The target is YraN family protein from *Lancefieldella rimae*, shown here in a sequence that may be one domain of it.

Target sequence: MGEQLAADYLAERGYKIIQRNWRCKGGGEADIIAQDGDVYVMVEVKTRRMLQADVNLMPELAVTAQKQRMYRKMALLYLAFHGQVSMIRFDVIAINLVAEHNASLRHLIGAFSWDENV

Starting binder, a nanobody, numbered straight through from its first residue: QVQLQESGGGLVQAGGSLRLSCAASGTDISRLLGGWYRQAPGKEREFVATIYPSGSTDYADSVKGRFTISRDNAKNTVYLQMNSLKPEDTAVYYCAVGRLGRVLVMYWGQGTQVTVSS

In silico complex, binder last:
């Protein structure tokens, strides 16, 4: 459910959804691969169920260093499989599901980067 | 303007060795991700090896233990040492370098042919 909300959000904002649940050799899975103009975007979707008392808390879903390394490896493999890709970045979409009727969404563009110290 | 020039390809018998070189101009490779990819006739481009600015490396399973990626920052050159070559290694080999940051930007060389005869 959260992943579909994220995909719909991106599509409404003009992203092209390329692929969902892409699994690479080596065990990683990218939830959404989208295109923002010339840039490919790998999106981690974080979904949190919240009851009434927590409705104002937004998940600041930092991606662990281990998962960042996995995403970087997946991006390099993705480039190999898809040829002409020249630009790629990593986003997070955080979704709070509040009861059955409400969701809030935050899109963190470029949530982590290719670190010069890597 | 970034330019990459591959060299060192050629014809070699199975079990032999080659060293590919990728000389870069218009950029300083010491802060870039370096890489090698290959494409056999009728197949998609495939990942071979990556070297990070830190010196860390990663390899495709098919070449692990046989190929070694390295770089010489003083010569602004990325290398691929290929040992124990097999006919299945026959491909055009492409050098790539990547500018790190929030968006990864990859630059590609023109390719050099490696042919391994049985």
């Amino acid at each position: 459910m959260g992943e579909q909300l994220a995909a719909d959000y991106l599509a409404e904002r003009g992203y092209k959804i390329i692929q969902r649940n892409w699994r690479c050799k080596g065990g990683g899975e990218a939830d959404i691969i989208a295109q923002d103009g010339d840039v490919y975007v790998m999106v981690e979707v974080k979904t949190r169920r919240m009851l009434q008392a927590d409705v104002n808390l937004m998940p600041e879903l930092a991606v662990t260093a281990q998962k960042q390394r996995m995403y970087r490896k997946m991006a390099l493999l993705y480039l190999a499989f898809h040829g002409q890709v020249s630009m790629i970045r990593f986003d997070v979409i955080a979704i709070n599901l509040v009861a059955e009727h409400n969701a809030s969404l935050r899109h963190l563009i470029g949530a982590f980067s290719w670190d010069e110290n890597v | 303007q970034v330019q990459l020039q591959e060299s060192g390809g050629g014809l070699v018998q199975a079990g032999g060795s080659l060293r590919l070189s990728c000389a870069a101009s218009g950029t300083d490779i010491s802060r870039l991700l370096g890489g090698w990819y290959r494409q056999a006739p009728g197949k998609e481009r495939e990942f071979v090896a990556t070297i990070y600015p830190s010196g860390s490396t990663d390899y495709a399973d098919s070449v692990k233990g046989r190929f070694t990626i390295s770089r010489d920052n003083a010569k602004n050159t990325v290398y691929l040492q290929m040992n124990s070559l097999k006919p299945e290694d026959t491909a055009v080999y492409y050098c790539a370098v990547g500018r790190l940051g929030r968006v990864l930007v990859m630059y590609w060389g023109q390719g050099t042919q490696v042919t391994v005869s049985s």

Every structure, contact and binding outcome below is computed, read from a structure prediction model's own scoring of the interface; nothing was measured.

## Arginine at 101

With arginine in place of Gly101, is binding to the target tightened or loosened?

Loosened, by the look of the prediction, and by a large margin. Gly101 sits in CDR3, where its backbone hydrogen-bonds with the backbone of the target's Trp114. With arginine there, the model no longer settles on a placement it trusts, so no new contacts can be read. A likely reason is size: glycine has no side chain, and arginine's is long and charged. The starting design stays the running best.

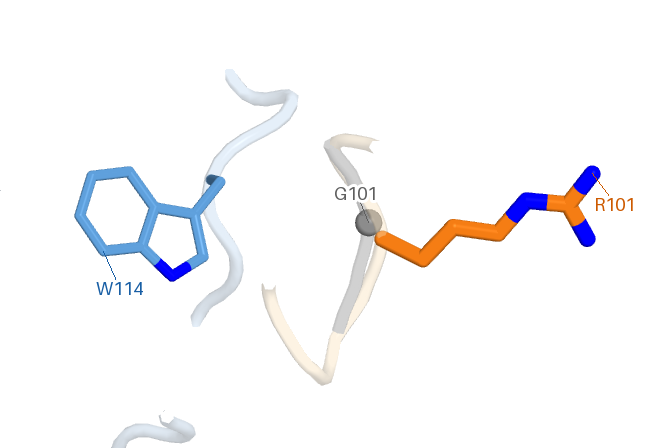
Arginine in place of Gly101, with the old side chain in gray, the new one in orange and the target's Trp114 in blue. Here and below, any dashes link polar atoms that lie close in one sampled model; the text counts only contacts that most of the models share.

## Methionine at 52

Quick question: does methionine in place of Tyr52 make the binder bind the target better?

Yes, predicted binding goes up. Tyr52, in CDR2, packs against Val118 at the very end of the target chain. Met52 gives that up and makes only slight contact with the target's Trp114. The contacts don't explain the gain, since the new residue appears to touch less than the old one. The mutation is carried forward, and this variant becomes the running best.

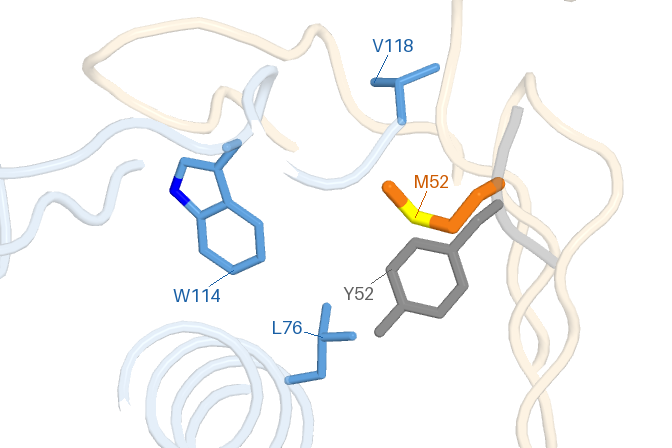
Methionine in place of Tyr52, with the target's Leu76, Trp114 and Val118.

## Leucine at 58

Could I trouble you to assess whether leucine in place of Asp58 turns this binder into a better or a worse binder?

A better binder, according to the prediction. Asp58, also in CDR2, forms a salt bridge with the target's Lys73. Leu58 cannot, yet it still packs against the same lysine. Perhaps the greasy side chain suits the carbon chain of Lys73 well enough to outweigh the lost charge pair. Leu58 is kept, and the running best now carries Met52 and Leu58.

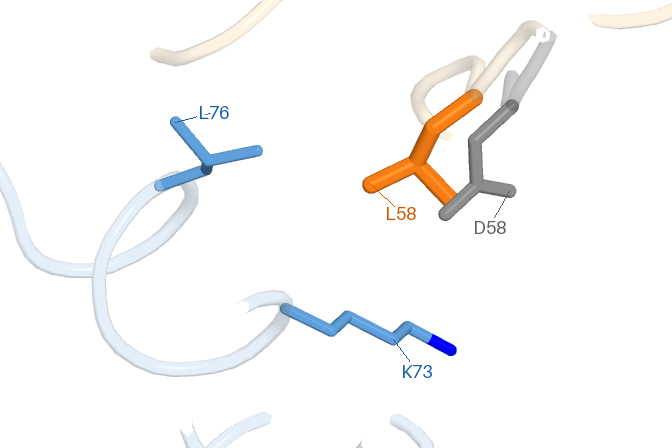
Leucine in place of Asp58, with the target's Lys73 and Leu76.

## Tryptophan at 52, threonine at 56

Is the variant with tryptophan in place of Met52 and threonine in place of Ser56 worth pursuing for binding?

Yes, it is predicted to bind better. Both residues are in CDR2, and neither has a steady target contact beforehand. Trp52 now packs on the target's Trp114, Glu116 and Asn117, and its side chain hydrogen-bonds to the backbone of Trp114. Thr56 only grazes Glu116 and Asn117. Elsewhere, Leu100 reaches Asp115, the backbone of Gly101 hydrogen-bonds to Asp115, and Glu44 packs on Phe81, while Leu33 lets go of Leu76 and Met106 of Leu79. Tryptophan's broad aromatic surface plausibly helps, but the two mutations arrive together, so neither can claim the gain here. Both are carried forward in the new running best.

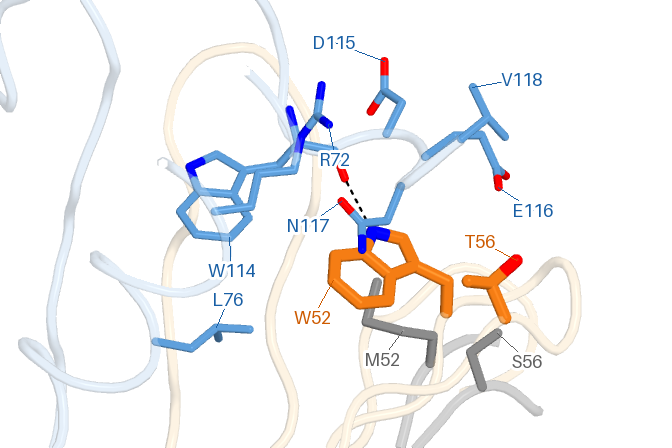
Tryptophan in place of Met52 and threonine in place of Ser56, with the target's Arg72, Leu76, Trp114, Asp115, Glu116, Asn117 and Val118.

## Tryptophan at 100

If you tried tryptophan in place of Leu100 in the binder, what outcome for binding would you anticipate?

A decline, and the model expects a steep one. Leu100, in CDR3, packs on the target's Trp114 and Asp115. Trp100 still packs on Trp114 and hydrogen-bonds to Asp115, so its own contacts look respectable. Next door, though, Gly101 loses its backbone hydrogen bonds to both of those target residues, and Trp52 loses Asn117. The likely problem is bulk, with the larger ring system disturbing its neighbors. Leu100 stays, and the running best is unchanged.

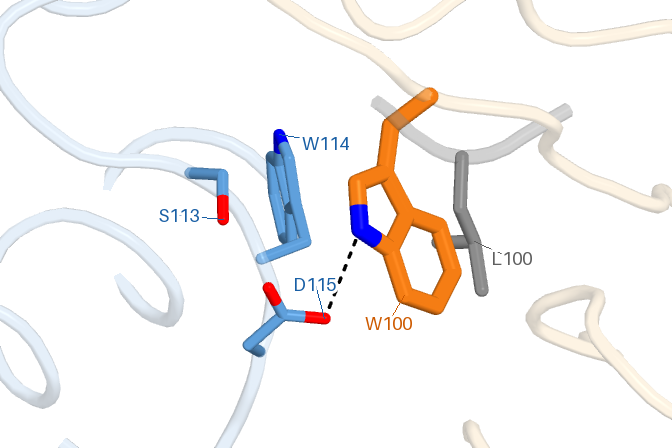
Tryptophan in place of Leu100, with the target's Ser113, Trp114 and Asp115.

## Threonine at 102, valine at 104

With threonine in place of Arg102 and valine in place of Leu104, is binding to the target tightened or loosened?

Loosened, by the look of the prediction, and heavily. Both positions are in CDR3. Arg102 packs on the target's Gly110; Thr102 does too, and adds Arg89. Val104 keeps everything Leu104 has: the backbone hydrogen bonding with Ile88 and the packing on Ile88 and Trp114. The visible losses are elsewhere, where Trp52 leaves Trp114 and Asn117 and Leu100 leaves Asp115. Both new side chains are smaller, which may leave the loop less well supported, but the pair can't be untangled. Neither mutation is kept.

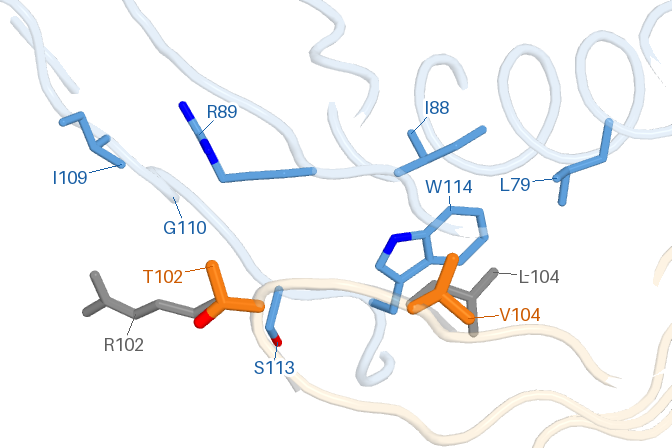
Threonine in place of Arg102 and valine in place of Leu104, with the target's Leu79, Ile88, Arg89, Ile109, Gly110, Ser113 and Trp114.

## Tyrosine at 52, lysine at 105

Quick question: does putting tyrosine in place of Trp52 and lysine in place of Val105 make the binder bind the target better?

No, it is predicted to bind worse. In CDR2, Tyr52 holds on to the target's Glu116 and picks up Val118, but loses the packing on Trp114 and Asn117 and the hydrogen bond to Trp114's backbone. In CDR3, Lys105 packs on Met87 just as Val105 does. Contacts from Leu100 and Gly101 to Asp115 disappear as well. Tyrosine's smaller ring may simply cover less, though lysine's share is unknown in this pairing. The running best keeps Trp52 and Val105.

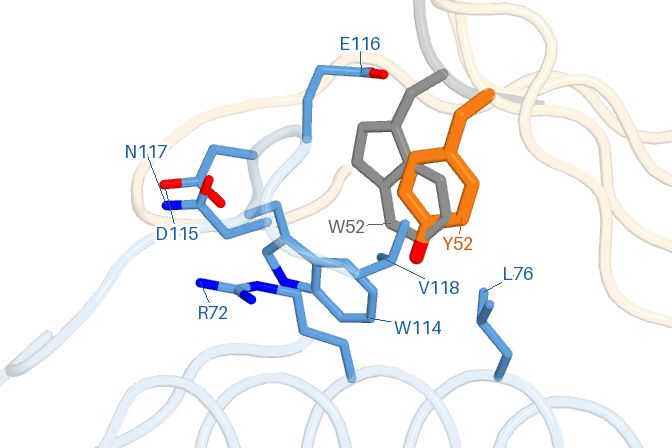
Tyrosine in place of Trp52, with the target's Arg72, Leu76, Trp114, Asp115, Glu116, Asn117 and Val118.

## Tyrosine at 101

Could I trouble you to assess whether tyrosine in place of Gly101 turns this binder into a better or a worse binder?

A much worse binder, the model predicts. In the running best, the backbone of Gly101 hydrogen-bonds to both Trp114 and Asp115 of the target. Tyr101 loses both bonds and only brushes Ser113 and Trp114. Trp52 also comes away from Trp114 and Asn117, shifting toward Leu76. It seems there is little room for a side chain here, even an aromatic one. Gly101 stays.

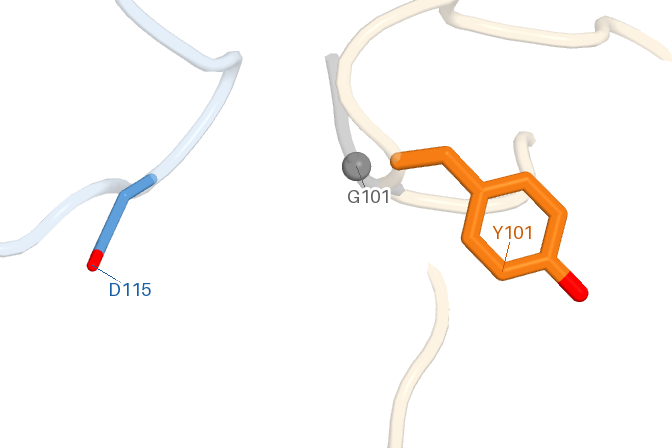
Tyrosine in place of Gly101, with the target's Asp115.

## Phenylalanine at 50

Is the variant with phenylalanine in place of Thr50 worth pursuing for binding?

No, it is predicted to bind worse. Thr50, in CDR2, packs on the target's Leu76, and so does Phe50. The cost shows up around it: Phe47 loses its own contact with Leu76, Trp52 its packing on Trp114, and Leu100 its packing on Asp115. One reading is that the larger ring crowds out neighbors that share the same surface. Thr50 remains in the running best.

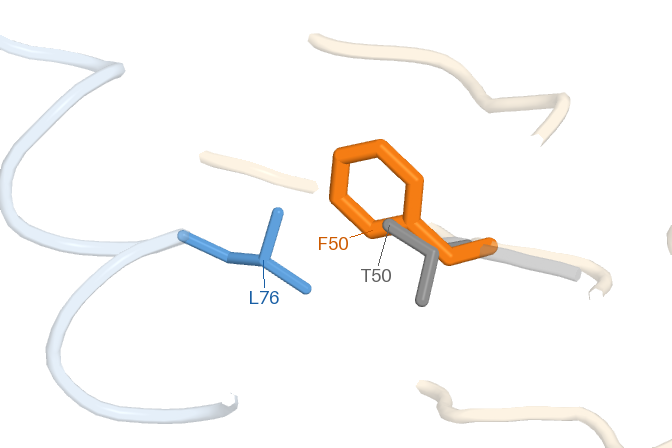
Phenylalanine in place of Thr50, with the target's Leu76.

## Phenylalanine at 58

If you tried phenylalanine in place of Leu58 in the binder, what outcome for binding would you anticipate?

Essentially no change, on the model's estimate. Phe58 keeps the packing on the target's Lys73 and adds Leu76. Against that, Trp52 loses its hydrogen bond to the backbone of Trp114, and Leu100 loses Asp115. Gains and losses may roughly cancel, with either greasy side chain serving at this CDR2 position. With no predicted advantage, the mutation isn't carried forward, and Leu58 stays.

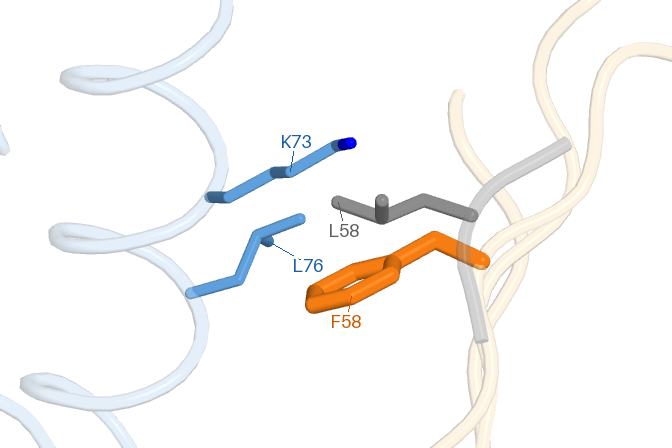
Phenylalanine in place of Leu58, with the target's Lys73 and Leu76.

## Threonine at 103

With threonine in place of Val103, is binding to the target tightened or loosened?

Seemingly neither; the prediction stays level. Val103, in CDR3, packs on the target's Val39, Met87 and Arg89. Thr103 keeps only Met87. The two side chains are close in size, and that may be why the swap is tolerated despite the thinner contacts. The running best keeps Val103.

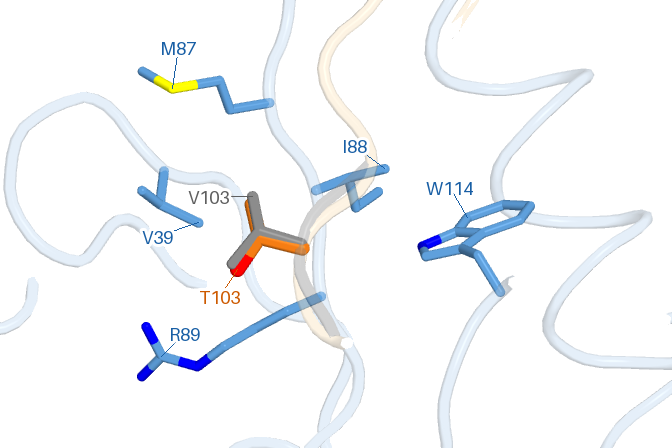
Threonine in place of Val103, with the target's Val39, Met87, Ile88, Arg89 and Trp114.

## Tyrosine at 52, alone

Quick question: does tyrosine in place of Trp52, with nothing else altered, make the binder bind the target better?

No, predicted binding gets worse. Tyr52 now packs only on the target's Val118, giving up Trp114, Glu116, Asn117 and the hydrogen bond to Trp114's backbone. Ser54 loses its hydrogen bond to Glu116 and Leu100 its packing on Asp115, while Thr56 gains Val118 and the binder's Trp108 gains Val85. Because this mutation stands alone, the drop belongs to position 52: tryptophan is favored over tyrosine, probably for its larger aromatic surface. Trp52 stays.

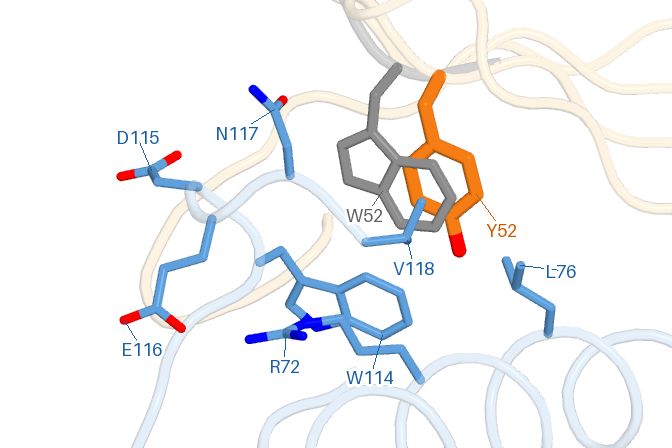
Tyrosine as the only change, in place of Trp52, with the target's Arg72, Leu76, Trp114, Asp115, Glu116, Asn117 and Val118.

## Tyrosine at 50

Could I trouble you to assess whether tyrosine in place of Thr50 turns this binder into a better or a worse binder?

A far worse binder, by the model's reckoning. Tyr50 still packs on the target's Leu76, as Thr50 does. But Phe47 loses Leu76, and Trp52 loses Trp114 and Asn117; Thr56 picks up Glu116 in partial exchange. As with phenylalanine, a large ring at this spot probably pushes on its neighbors. The running best still has Thr50.

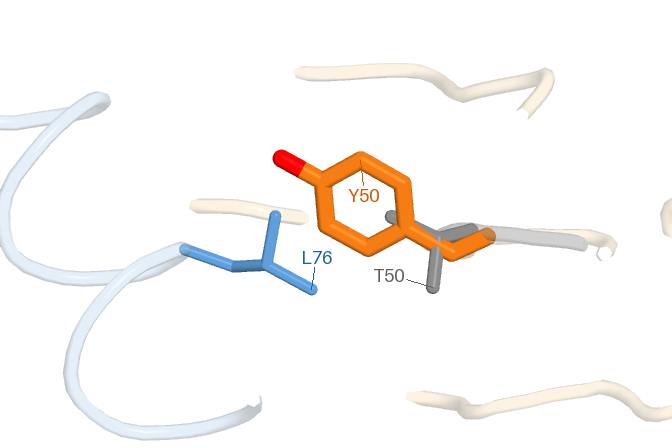
Tyrosine in place of Thr50, with the target's Leu76.

## Valine at 101

Is the variant with valine in place of Gly101 worth pursuing for binding?

No, it is predicted to bind far worse. Val101 loses the backbone hydrogen bonds to the target's Trp114 and Asp115 and merely skims Ser113 and Trp114. Trp52 and Leu100 lose packing along the same stretch, and a new hydrogen bond from Arg102's side chain to the backbone of Gly110 doesn't make up for it. Valine is far smaller than arginine or tyrosine, so even a modest side chain seems too much. Gly101 stays.

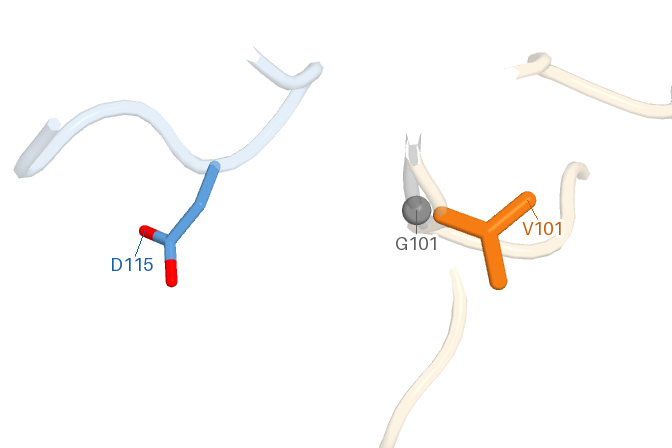
Valine in place of Gly101, with the target's Asp115.

## Asparagine at 54

If you tried asparagine in place of Ser54 in the binder, what outcome for binding would you anticipate?

Essentially no change, the model suggests. Ser54, in CDR2, hydrogen-bonds to the target's Glu116; Asn54 loses that and lightly touches Val118. Trp52 trades its packing on Trp114, Glu116 and Asn117 for Val118, which Thr56 reaches too. Given such reshuffling, the contacts don't explain why the prediction holds steady. The mutation isn't adopted, and Ser54 remains.

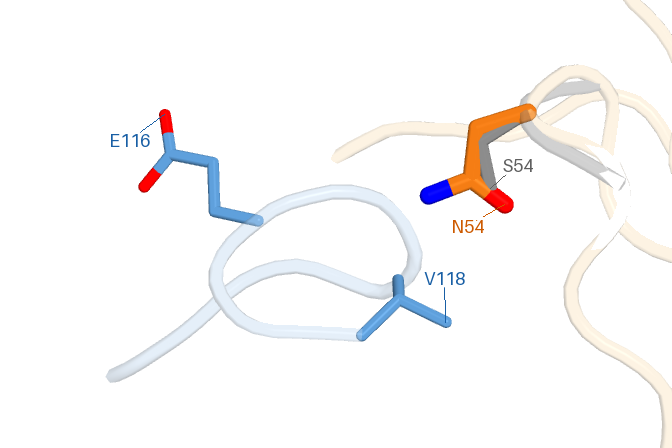
Asparagine in place of Ser54, with the target's Glu116 and Val118.

## Histidine at 33

With histidine in place of Leu33, is binding to the target tightened or loosened?

Loosened, by the look of the prediction, and severely. Leu33, in CDR1, has only a faint contact with the target's Leu76. His33 packs on it properly, and other contacts appear too: Trp52 with Leu76, Met106 with Leu79, and Arg102's side chain with the backbone of Gly110. The contacts therefore don't account for the drop, although a polar ring in place of a greasy side chain may be a poor fit. Leu33 stays in the running best.

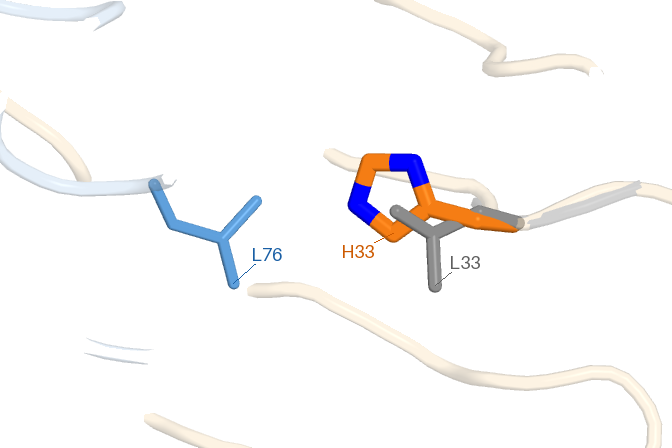
Histidine in place of Leu33, with the target's Leu76.

## Tyrosine at 103, tryptophan at 104

Quick question: does putting tyrosine in place of Val103 and tryptophan in place of Leu104 make the binder bind the target better?

No, it is predicted to bind far worse. Tyr103 keeps the target's Val39, Met87 and Arg89. Trp104 keeps Ile88 and Trp114, backbone hydrogen bonding included, and adds Ala75, Leu76 and Leu79. Yet Trp52 loses Trp114 and Asn117, and Gly101 loses its backbone bond to Asp115. Two bulky rings side by side may force the loop to shift, though which one matters more is unclear. Neither is kept.

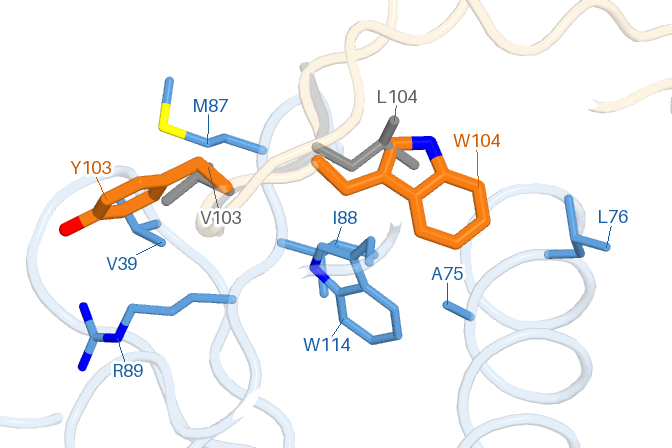
Tyrosine in place of Val103 and tryptophan in place of Leu104, with the target's Val39, Ala75, Leu76, Met87, Ile88, Arg89 and Trp114.

## Leucine at 52, lysine at 54

Could I trouble you to assess whether leucine in place of Trp52 and lysine in place of Ser54 turns this binder into a better or a worse binder?

A far worse binder, the prediction says. Leu52 hardly meets the target, with just a light touch on Val118, so the packing and hydrogen bond of Trp52 are gone. Lys54 packs on Val118 and forms no contact with Glu116, despite their opposite charges. Leu100 also loses Asp115, and Leu104 loses its packing on Ile88. Losing tryptophan's aromatic surface probably hurts, but lysine's part can't be separated. Both mutations are dropped.

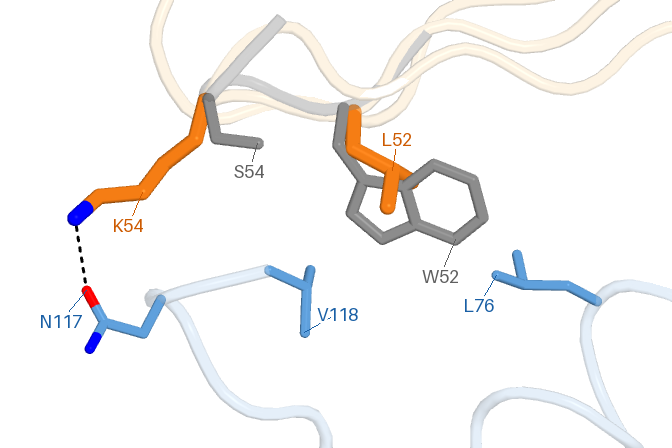
Leucine in place of Trp52 and lysine in place of Ser54, with the old binder laid onto the new pose and the target's Leu76, Asn117 and Val118.

## The overall best

The best design is the one with tryptophan at 52, threonine at 56 and leucine at 58, predicted to bind far better than the starting binder.

Best binder sequence: QVQLQESGGGLVQAGGSLRLSCAASGTDISRLLGGWYRQAPGKEREFVATIWPSGTTLYADSVKGRFTISRDNAKNTVYLQMNSLKPEDTAVYYCAVGRLGRVLVMYWGQGTQVTVSS

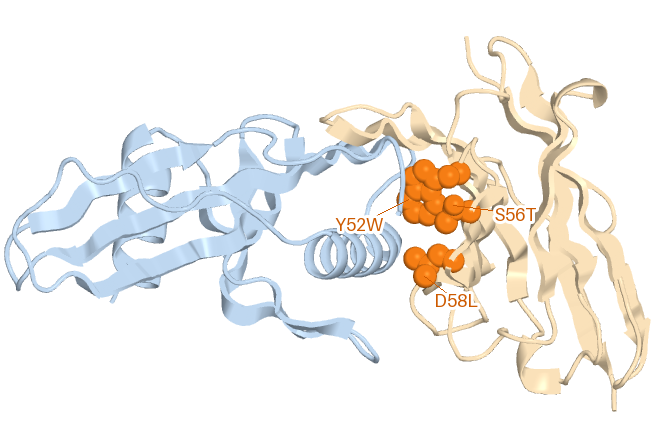
The whole final complex, with the target in pale blue, the binder in pale orange and the side chains that differ from the start as orange spheres.

## What this target wants from a binder

The predictions favor a binder that meets two surfaces at once: a mostly greasy patch around the target's Leu76, Leu77, Met87 and Ile88, and the stretch from Trp114 to Asn117 near the chain's end.

Position 101 is the strictest. It wants glycine, whose backbone can bond to Trp114 and Asp115; arginine, tyrosine and valine are all predicted to be far worse. Position 52 wants a broad aromatic side chain, with tryptophan favored over tyrosine. Size isn't the whole story, since methionine also outranks tyrosine in the starting design.

Position 58 favors a greasy side chain over aspartate beside Lys73, and leucine and phenylalanine do equally well. Position 50 wants something small like threonine, because both aromatic rings tried there cost binding. Leucine is preferred at 33 over histidine, and at 100 over tryptophan.

Some positions are more forgiving, or less settled. Valine and threonine look equivalent at 103, as do serine and asparagine at 54. Arg102 and Leu104 are best left alone for now: changes there fare badly, but only in pairs. The effects of Thr56 and of lysine at 105 were never isolated. Tyr37, Phe47 and Met106 contact the target in the final model, but no substitutes were tried.

What to avoid, then, is bulk beside the CDR3 glycine or at position 50, and judging a mutation by its own contacts alone. Several variants keep or even add contacts where the change is made and are still predicted to bind much worse.